Biochemist: The target is a carbohydrate kinase PfkB domain-containing protein from Brassica.

Target sequence: MRGWPEKISDDELEVVRNAGVVLLQRDLPDSFNIQVAKDVKKVGVPVILDVGGMDTPIPNELLDSIDILSPNETELSRLTGMPTETFEQISQAVAKCHNLGVKQVIVKLGSKGSALFIEG

Starting minibinder: GWRFIYAFHFEAGPDGRPSRLVSADVPIMAGDPAEPVDEAEVLRKIKMYARRALRVAPLPPFSPGELERFAQRALAKFRRSLAELRRRAQ

In silico complex, binder last:
């Protein structure tokens, strides 16, 4: 049985480094996600963070290490302190994520699908 | 419980940009080998995350049939990896 390591093994890291896109979930420890994201960033692999699973603040170090953040409306509101009841409000909240350094945000809208926001 | 990463692999076009989403791996990060894995949930997440990967590339979405076939291939690979992990943990 493998416990939850603070570091990814070299074999597992090689699989991730050879990917074209990596999806991380917040049910992984933040320290683990930071480690993986930083390592694959060195080889240019884009990282999407799915915000689900945890309601704690996302450390700035993790936000700096990922390329795409994928919150739902509620998570976006918690992350930014801004309302997300309308599309305009969502757009304004996403702008705050951009100011925190996240260039792309995919907002999950439930039955309405999702919306991709790209800074610039 | 069990914890996974989802890694998506693309074929590159002549300009070096992604041209096709070809496969996925689901590296196993942690878990108790005696504990069951919810494979239906893994399949659902492969499909959901494949859609995200295609949007980010960007590439056109899979049809439902294409997505199903892609996800089933990835799940088959995952099941073999899980079985091997369980054999080694004995």
């Amino acid at each position: 049985m493998r416990g939850w390591p603070e570091k990814i093994s070299d074999d597992e890291l090689e699989v991730v480094r050879n990917a074209g896109v990596v999806l991380l979930q917040r049910d992984l420890p933040d320290s683990f996600n930071i480690q993986v994201a930083k390592d694959v960033k060195k080889v240019g692999v884009p990282v999407i963070l799915d915000v689900g699973g945890m309601d704690t603040p996302i450390p700035n170090e993790l936000l700096d290490s990922i390329d795409i953040l994928s919150p739902n409306e509620t998570e976006l509101s918690r992350l930014t302190g801004m309302p997300t009841e309308t599309f305009e409000q969502i757009s304004q909240a996403v702008a705050k994520c951009h100011n925190l350094g996240v260039k792309q945000v995919i907002v999950k809208l439930g039955s309405k699908g999702s919306a991709l926001f790209i800074e610039g | 419980g069990w914890r996974f990463i989802y890694a998506f692999h693309f074929e590159a076009g002549p300009d070096g940009r992604p041209s096709r989403l070809v496969s996925a791996d689901v590296p196993i990060m942690a878990g108790d080998p005696a504990e069951p894995v919810d494979e239906a949930e893994v399949l659902r997440k492969i499909k959901m995350y494949a859609r995200r990967a295609l949007r980010v590339a960007p590439l056109p979405p899979f049809s439902p049939g294409e997505l199903e076939r892609f996800a089933q291939r990835a799940l088959a690979k995952f099941r073999r990896s899980l079985a091997e992990l369980r054999r080694r943990a004995q």

Structural biologist: All structures and binding outcomes here are computational predictions, and none has been measured.

Biochemist: What happens when the binder takes arginine 3 to leucine, phenylalanine 8 to asparagine and valine 56 to isoleucine?

Structural biologist: That mutant ranks far lower than the start, with no reliable placement on the target. Originally, Arg3 meets the target's Trp4, Asp27 and Leu28, Phe8 pairs backbones with Gly20 and Val21, and Val56 rests against Ile48 and Ile68. No single substitution can be blamed.

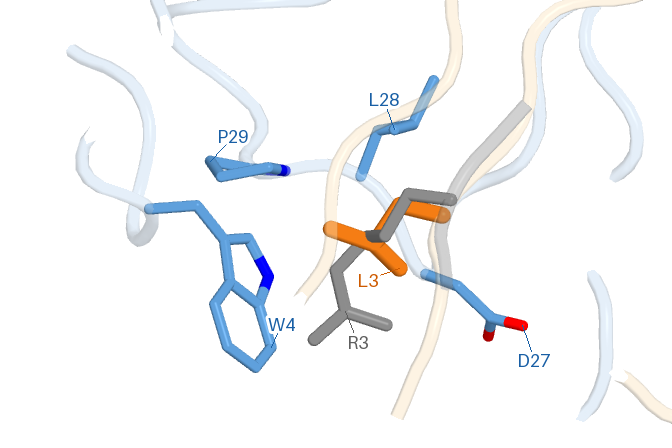
Arginine 3 to leucine, with the old side chain gray, the new one orange and target Trp4, Asp27, Leu28 and Pro29 blue. Each close-up shows one of several predicted models, with close polar atoms joined by dashes; the text follows the consensus of the predictions, so the two can differ.

Biochemist: And phenylalanine 4 to leucine, lysine 45 to glutamate and tyrosine 49 to phenylalanine?

Structural biologist: The ranking hardly moves, so the start stays. All three positions lose hydrogen bonds to the target's Gln25, and position 49 also loses its bond to Asp50. Phe49 still lies against target Leu23, Gln25 and Asp50, suggesting that the ring matters more than its hydroxyl.

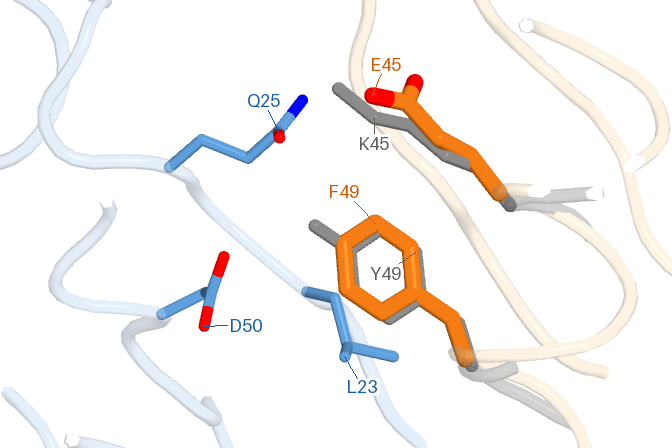
Tyrosine 49 to phenylalanine and lysine 45 to glutamate, beside target Leu23, Gln25 and Asp50.

Biochemist: What about phenylalanine 4 to leucine, phenylalanine 8 to tryptophan and phenylalanine 10 to arginine?

Structural biologist: This ranks lower. Positions 4 and 8 keep their backbone bonds, and Trp8 reaches the target's Leu23, but Arg10 gives up the old ring's contact with target Val21. That lost nonpolar contact may contribute, though the effects are entangled.

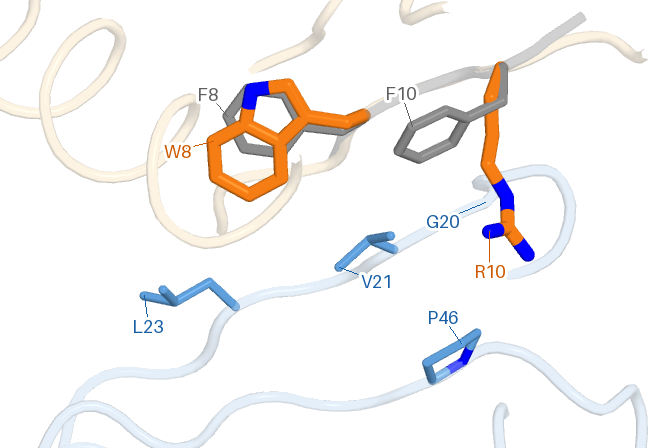
Phenylalanine 8 to tryptophan and phenylalanine 10 to arginine, near target Gly20, Val21, Leu23 and Pro46.

Biochemist: How does phenylalanine 8 to leucine fare alone?

Structural biologist: It ranks about level and is not kept. Leu8 preserves the backbone pairing and nestles against the target's Val21 and Leu23, while binder Ala53 loses touch with Val21. An aromatic ring seems unnecessary here.

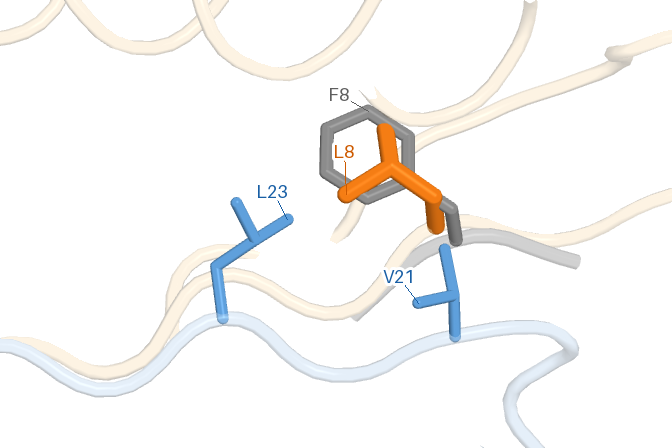
Phenylalanine 8 to leucine, beside target Val21 and Leu23.

Biochemist: And alanine 7 to isoleucine?

Structural biologist: It ranks lower. Ala7, in the binder's first strand, only grazes the target's Ala19 and Val21. With isoleucine the binder docks differently, bringing this residue against target Phe87 and Phe117. The original arrangement may lack room for a branched side chain.

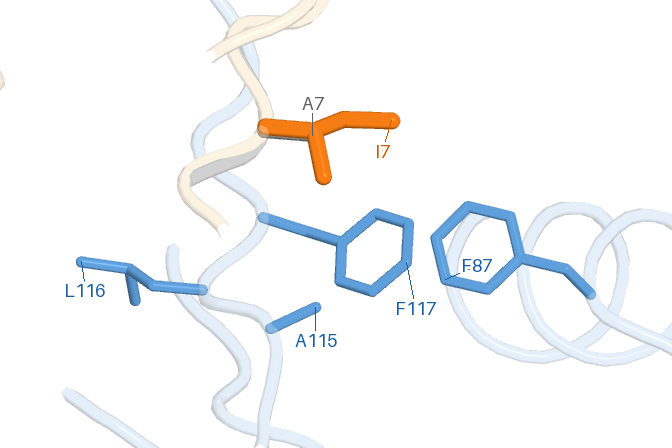
Alanine 7 to isoleucine, with the old binder overlaid on the new pose near target Phe87, Ala115, Leu116 and Phe117.

Biochemist: What does alanine 53 to methionine do?

Structural biologist: The mutant falls far lower, and no dependable complex emerges. Ala53, on the binder's first helix, sits against the target's Val21. A long side chain probably crowds a space suited to a methyl group.

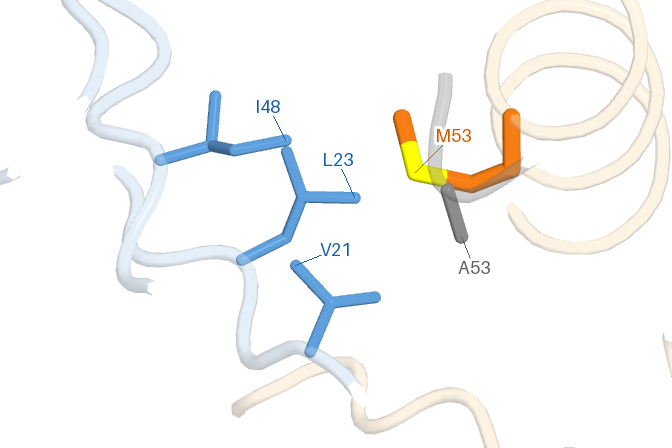
Alanine 53 to methionine, near target Val21, Leu23 and Ile48.

Biochemist: How about alanine 57 to arginine?

Structural biologist: This ranks higher and becomes the current lead. Ala57 makes no lasting contact, whereas arginine extends from the helix to hydrogen-bond with the backbone of the target's Gly20 and lie against Pro46. Its length and polar tip plausibly let it use surface that alanine cannot reach.

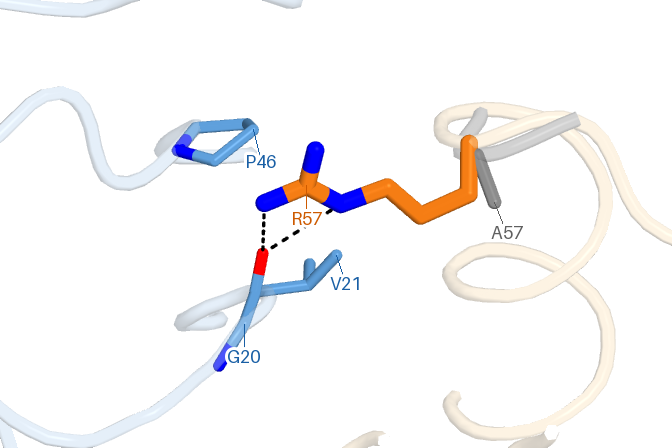
Alanine 57 to arginine, beside target Gly20, Val21 and Pro46.

Biochemist: With Arg57 in place, what comes of proline 27 to aspartate?

Structural biologist: It ranks below the current lead. Both residues only brush the target's Val15 and Val16, but with aspartate, binder Asp25 loses target Val15 and binder Met29 loses target Ile8. Proline's rigidity may hold this loop in shape, and a charge is a poor match for valines.

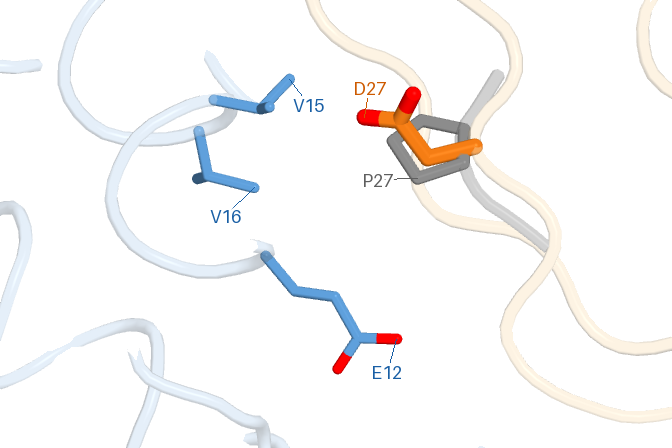
Proline 27 to aspartate, near target Glu12, Val15 and Val16.

Biochemist: And tyrosine 6 to arginine, aspartate 25 to asparagine and arginine 57 to proline?

Structural biologist: Together they rank far lower, leaving no credible pose. In the current lead, Tyr6 pairs backbones with the target's Leu23, Asp25 touches Val15, and Arg57 reaches Gly20 and Pro46. Proline removes that reach and could disturb the helix, but its share is unknown.

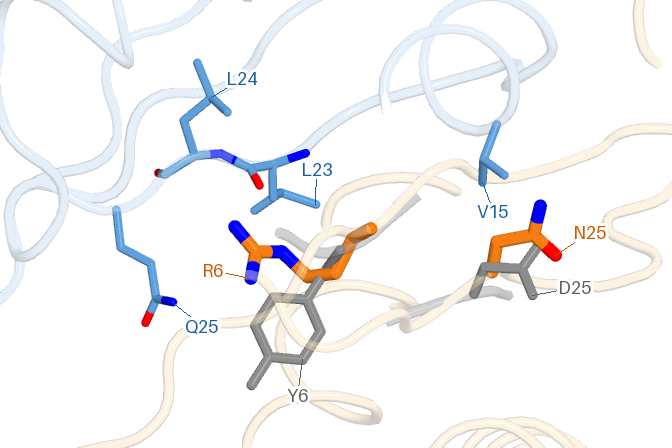
Tyrosine 6 to arginine and aspartate 25 to asparagine, overlaid on the earlier pose near target Val15, Leu23, Leu24 and Gln25.

Biochemist: What about alanine 30 to lysine, glycine 31 to glutamate and serine 81 to lysine?

Structural biologist: The trio ranks higher, and all three carry forward in the current lead. Lys30 touches the target's Trp4 as alanine did, and position 31 still has no persistent partner. Lys81, on the second helix, forms a new salt bridge with target Glu12, which also gains a hydrogen bond from the backbone of binder Ile28. Engaging that acidic residue may help, but no substitution is isolated.

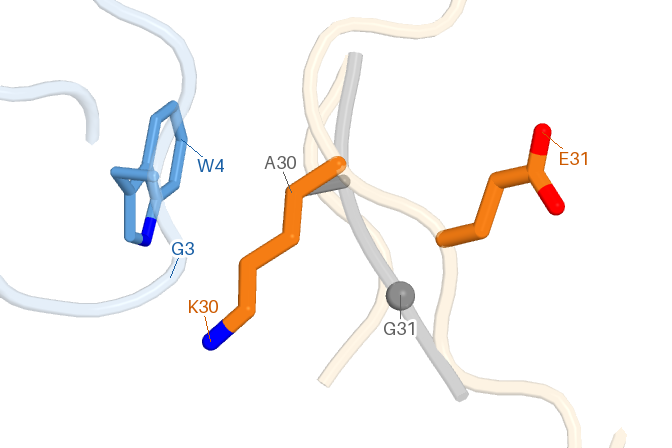
Alanine 30 to lysine and glycine 31 to glutamate, near target Gly3 and Trp4.

Biochemist: From there, how does methionine 29 to valine do?

Structural biologist: It ranks much the same and is set aside. Valine retains the target's Leu28 and Phe32 but loses Ile8. Binder Ile5 picks up target Phe32 and Val36, perhaps compensating within the same hydrophobic patch.

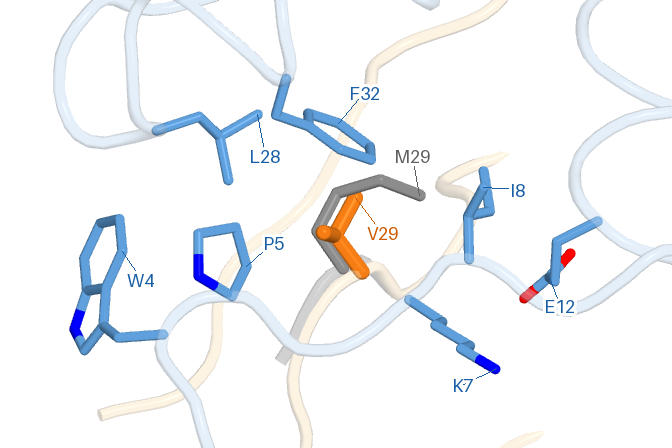
Methionine 29 to valine, with surrounding target residues including Ile8, Leu28 and Phe32.

Biochemist: And histidine 9 to asparagine?

Structural biologist: There is no real change in rank, so His9 stays. Histidine rests on the target's Ala19, while asparagine merely skims Asn18, Ala19 and Gly20. That contact apparently adds little.

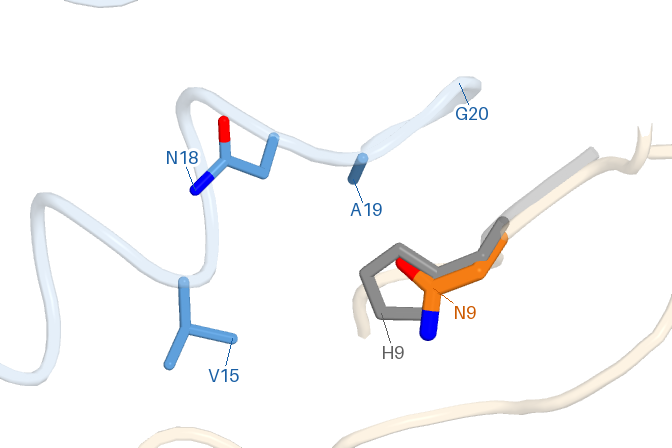
Histidine 9 to asparagine, near target Val15, Asn18, Ala19 and Gly20.

Biochemist: What follows from tyrosine 6 to aspartate?

Structural biologist: A far lower ranking. The backbone pairing with the target's Leu23 survives, but binder Pro27, Ile28 and Met29 lose their contacts with target Val16, Glu12 and Ile8, respectively. Aspartate suits strands poorly and puts a charge near a leucine, which might unsettle the region. The contacts at position 6 alone do not explain the drop.

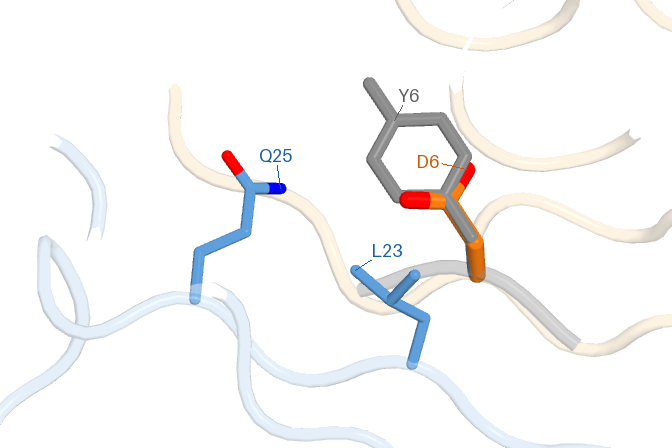
Tyrosine 6 to aspartate, beside target Leu23 and Gln25.

Biochemist: How about arginine 55 to leucine?

Structural biologist: The two rank about equally, and arginine is retained. A hydrogen bond to the target's Ser114 gives way to nonpolar contact with Ile106 and Leu116. This mixed surface seems to accept either chemistry.

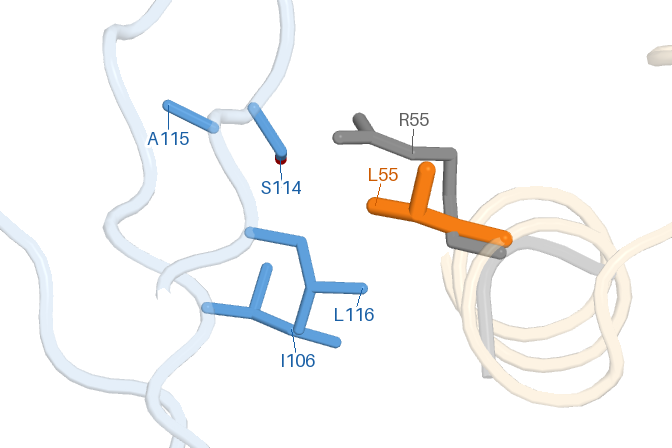
Arginine 55 to leucine, near target Ile106, Ser114, Ala115 and Leu116.

Biochemist: And alanine 53 to leucine?

Structural biologist: This ranks lower. Leu53 still touches the target's Val21, but binder Arg52 loses its hydrogen bond to target Ser70, and binder Val56 parts from target Ile48 and Ile68. The extra bulk probably props the helix away, consistent with the methionine result.

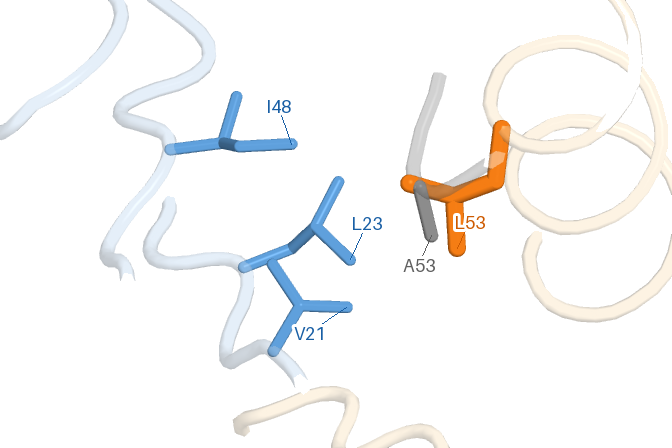
Alanine 53 to leucine, near target Val21, Leu23 and Ile48.

Biochemist: What if arginine 55 to leucine comes with proline 58 to glycine and alanine 89 to leucine?

Structural biologist: The mutant ties, more or less, with the current lead and is not adopted. Leu55 again trades the target's Ser114 for Ile106 and Leu116. Positions 58 and 89 form no consistent target contacts before or after.

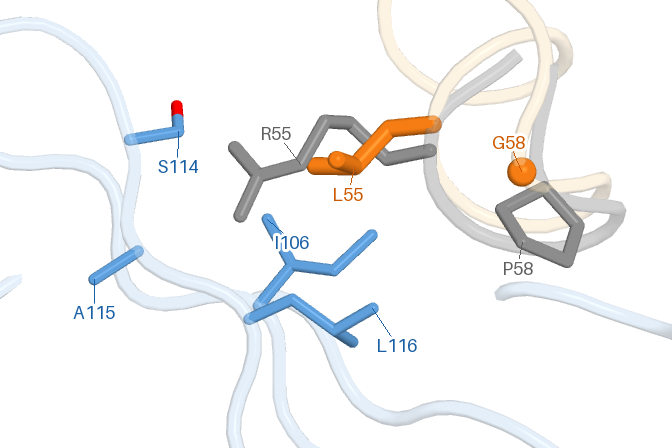
Arginine 55 to leucine and proline 58 to glycine, with target Ile106, Ser114, Ala115 and Leu116.

Biochemist: What does phenylalanine 10 to arginine do by itself?

Structural biologist: It ranks far lower. The ring covers the target's Gly20 and Val21, whereas arginine finds no stable contact, and binder Arg57 loses target Pro46. This spot appears to need a nonpolar side chain, which also fits the earlier mutant containing Arg10.

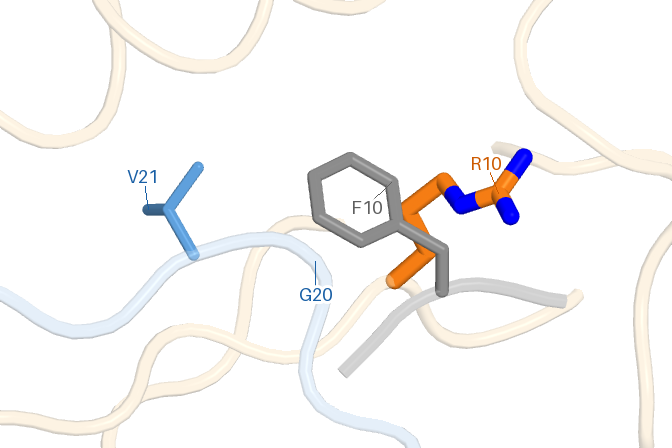
Phenylalanine 10 to arginine, beside target Gly20 and Val21.

Biochemist: And alanine 7 to glycine, phenylalanine 8 to alanine and arginine 52 to asparagine?

Structural biologist: That combination ranks far lower. Gly7 still only grazes the target, and Ala8 keeps the backbone pairing. Arg52 forms a salt bridge with the target's Asp50, hydrogen-bonds to Ser70 and touches Ile106 and Lys108, despite the latter's like charge. Asn52 keeps only Ile106. Those losses, a more flexible strand or reduced bulk at position 8 could each contribute.

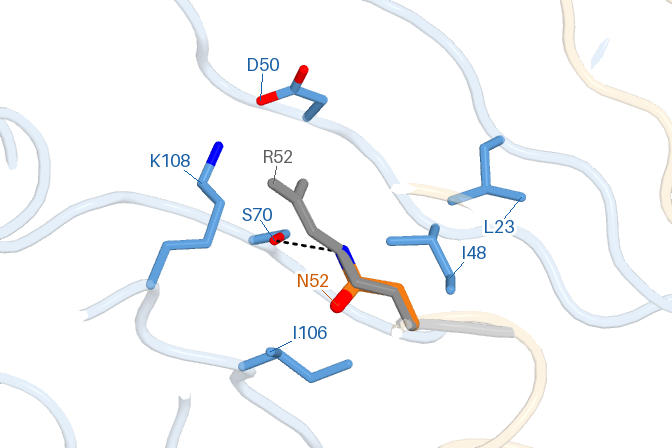
Arginine 52 to asparagine, among target residues including Asp50, Ser70, Ile106 and Lys108.

Biochemist: Which design comes out best overall?

Structural biologist: The one combining alanine 57 to arginine, alanine 30 to lysine, glycine 31 to glutamate and serine 81 to lysine. It ranks far higher than the start, with a confidently predicted interface.

Final sequence: GWRFIYAFHFEAGPDGRPSRLVSADVPIMKEDPAEPVDEAEVLRKIKMYARRALRVRPLPPFSPGELERFAQRALAKFRRKLAELRRRAQ

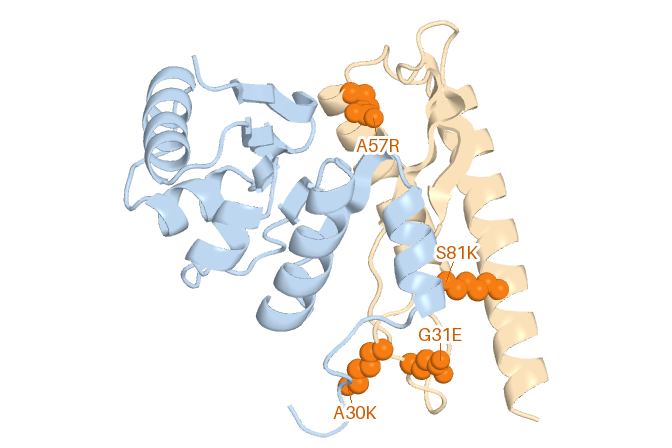
The whole final complex, with the target pale blue, the binder pale orange and side chains that differ from the start as orange spheres.

Biochemist: So what does this target want from a binder?

Structural biologist: The predictions favor a strand that pairs through binder positions 6 and 8 with the target's Gly20, Val21 and Leu23. Its side chains matter too: tyrosine at 6, alanine at 7, phenylalanine or leucine at 8, and phenylalanine at 10. Nearby, binder Ile5 and a nonpolar residue at 29 cover the patch around target Leu28, with Pro27 apparently supporting the loop.

On the binder's first helix, they favor a ring at 49, a small residue at 53, Val56 against target Ile48 and Ile68, and a long arginine at 57 reaching target Pro46. Binder Arg3, Arg52 and Lys81 complement the target's Asp27, Asp50 and Glu12, although none is tested alone. Positions 9 and 55 tolerate some change. The predictions argue against extra bulk at 7 or 53, aspartate at 6 or 27, and arginine at 10.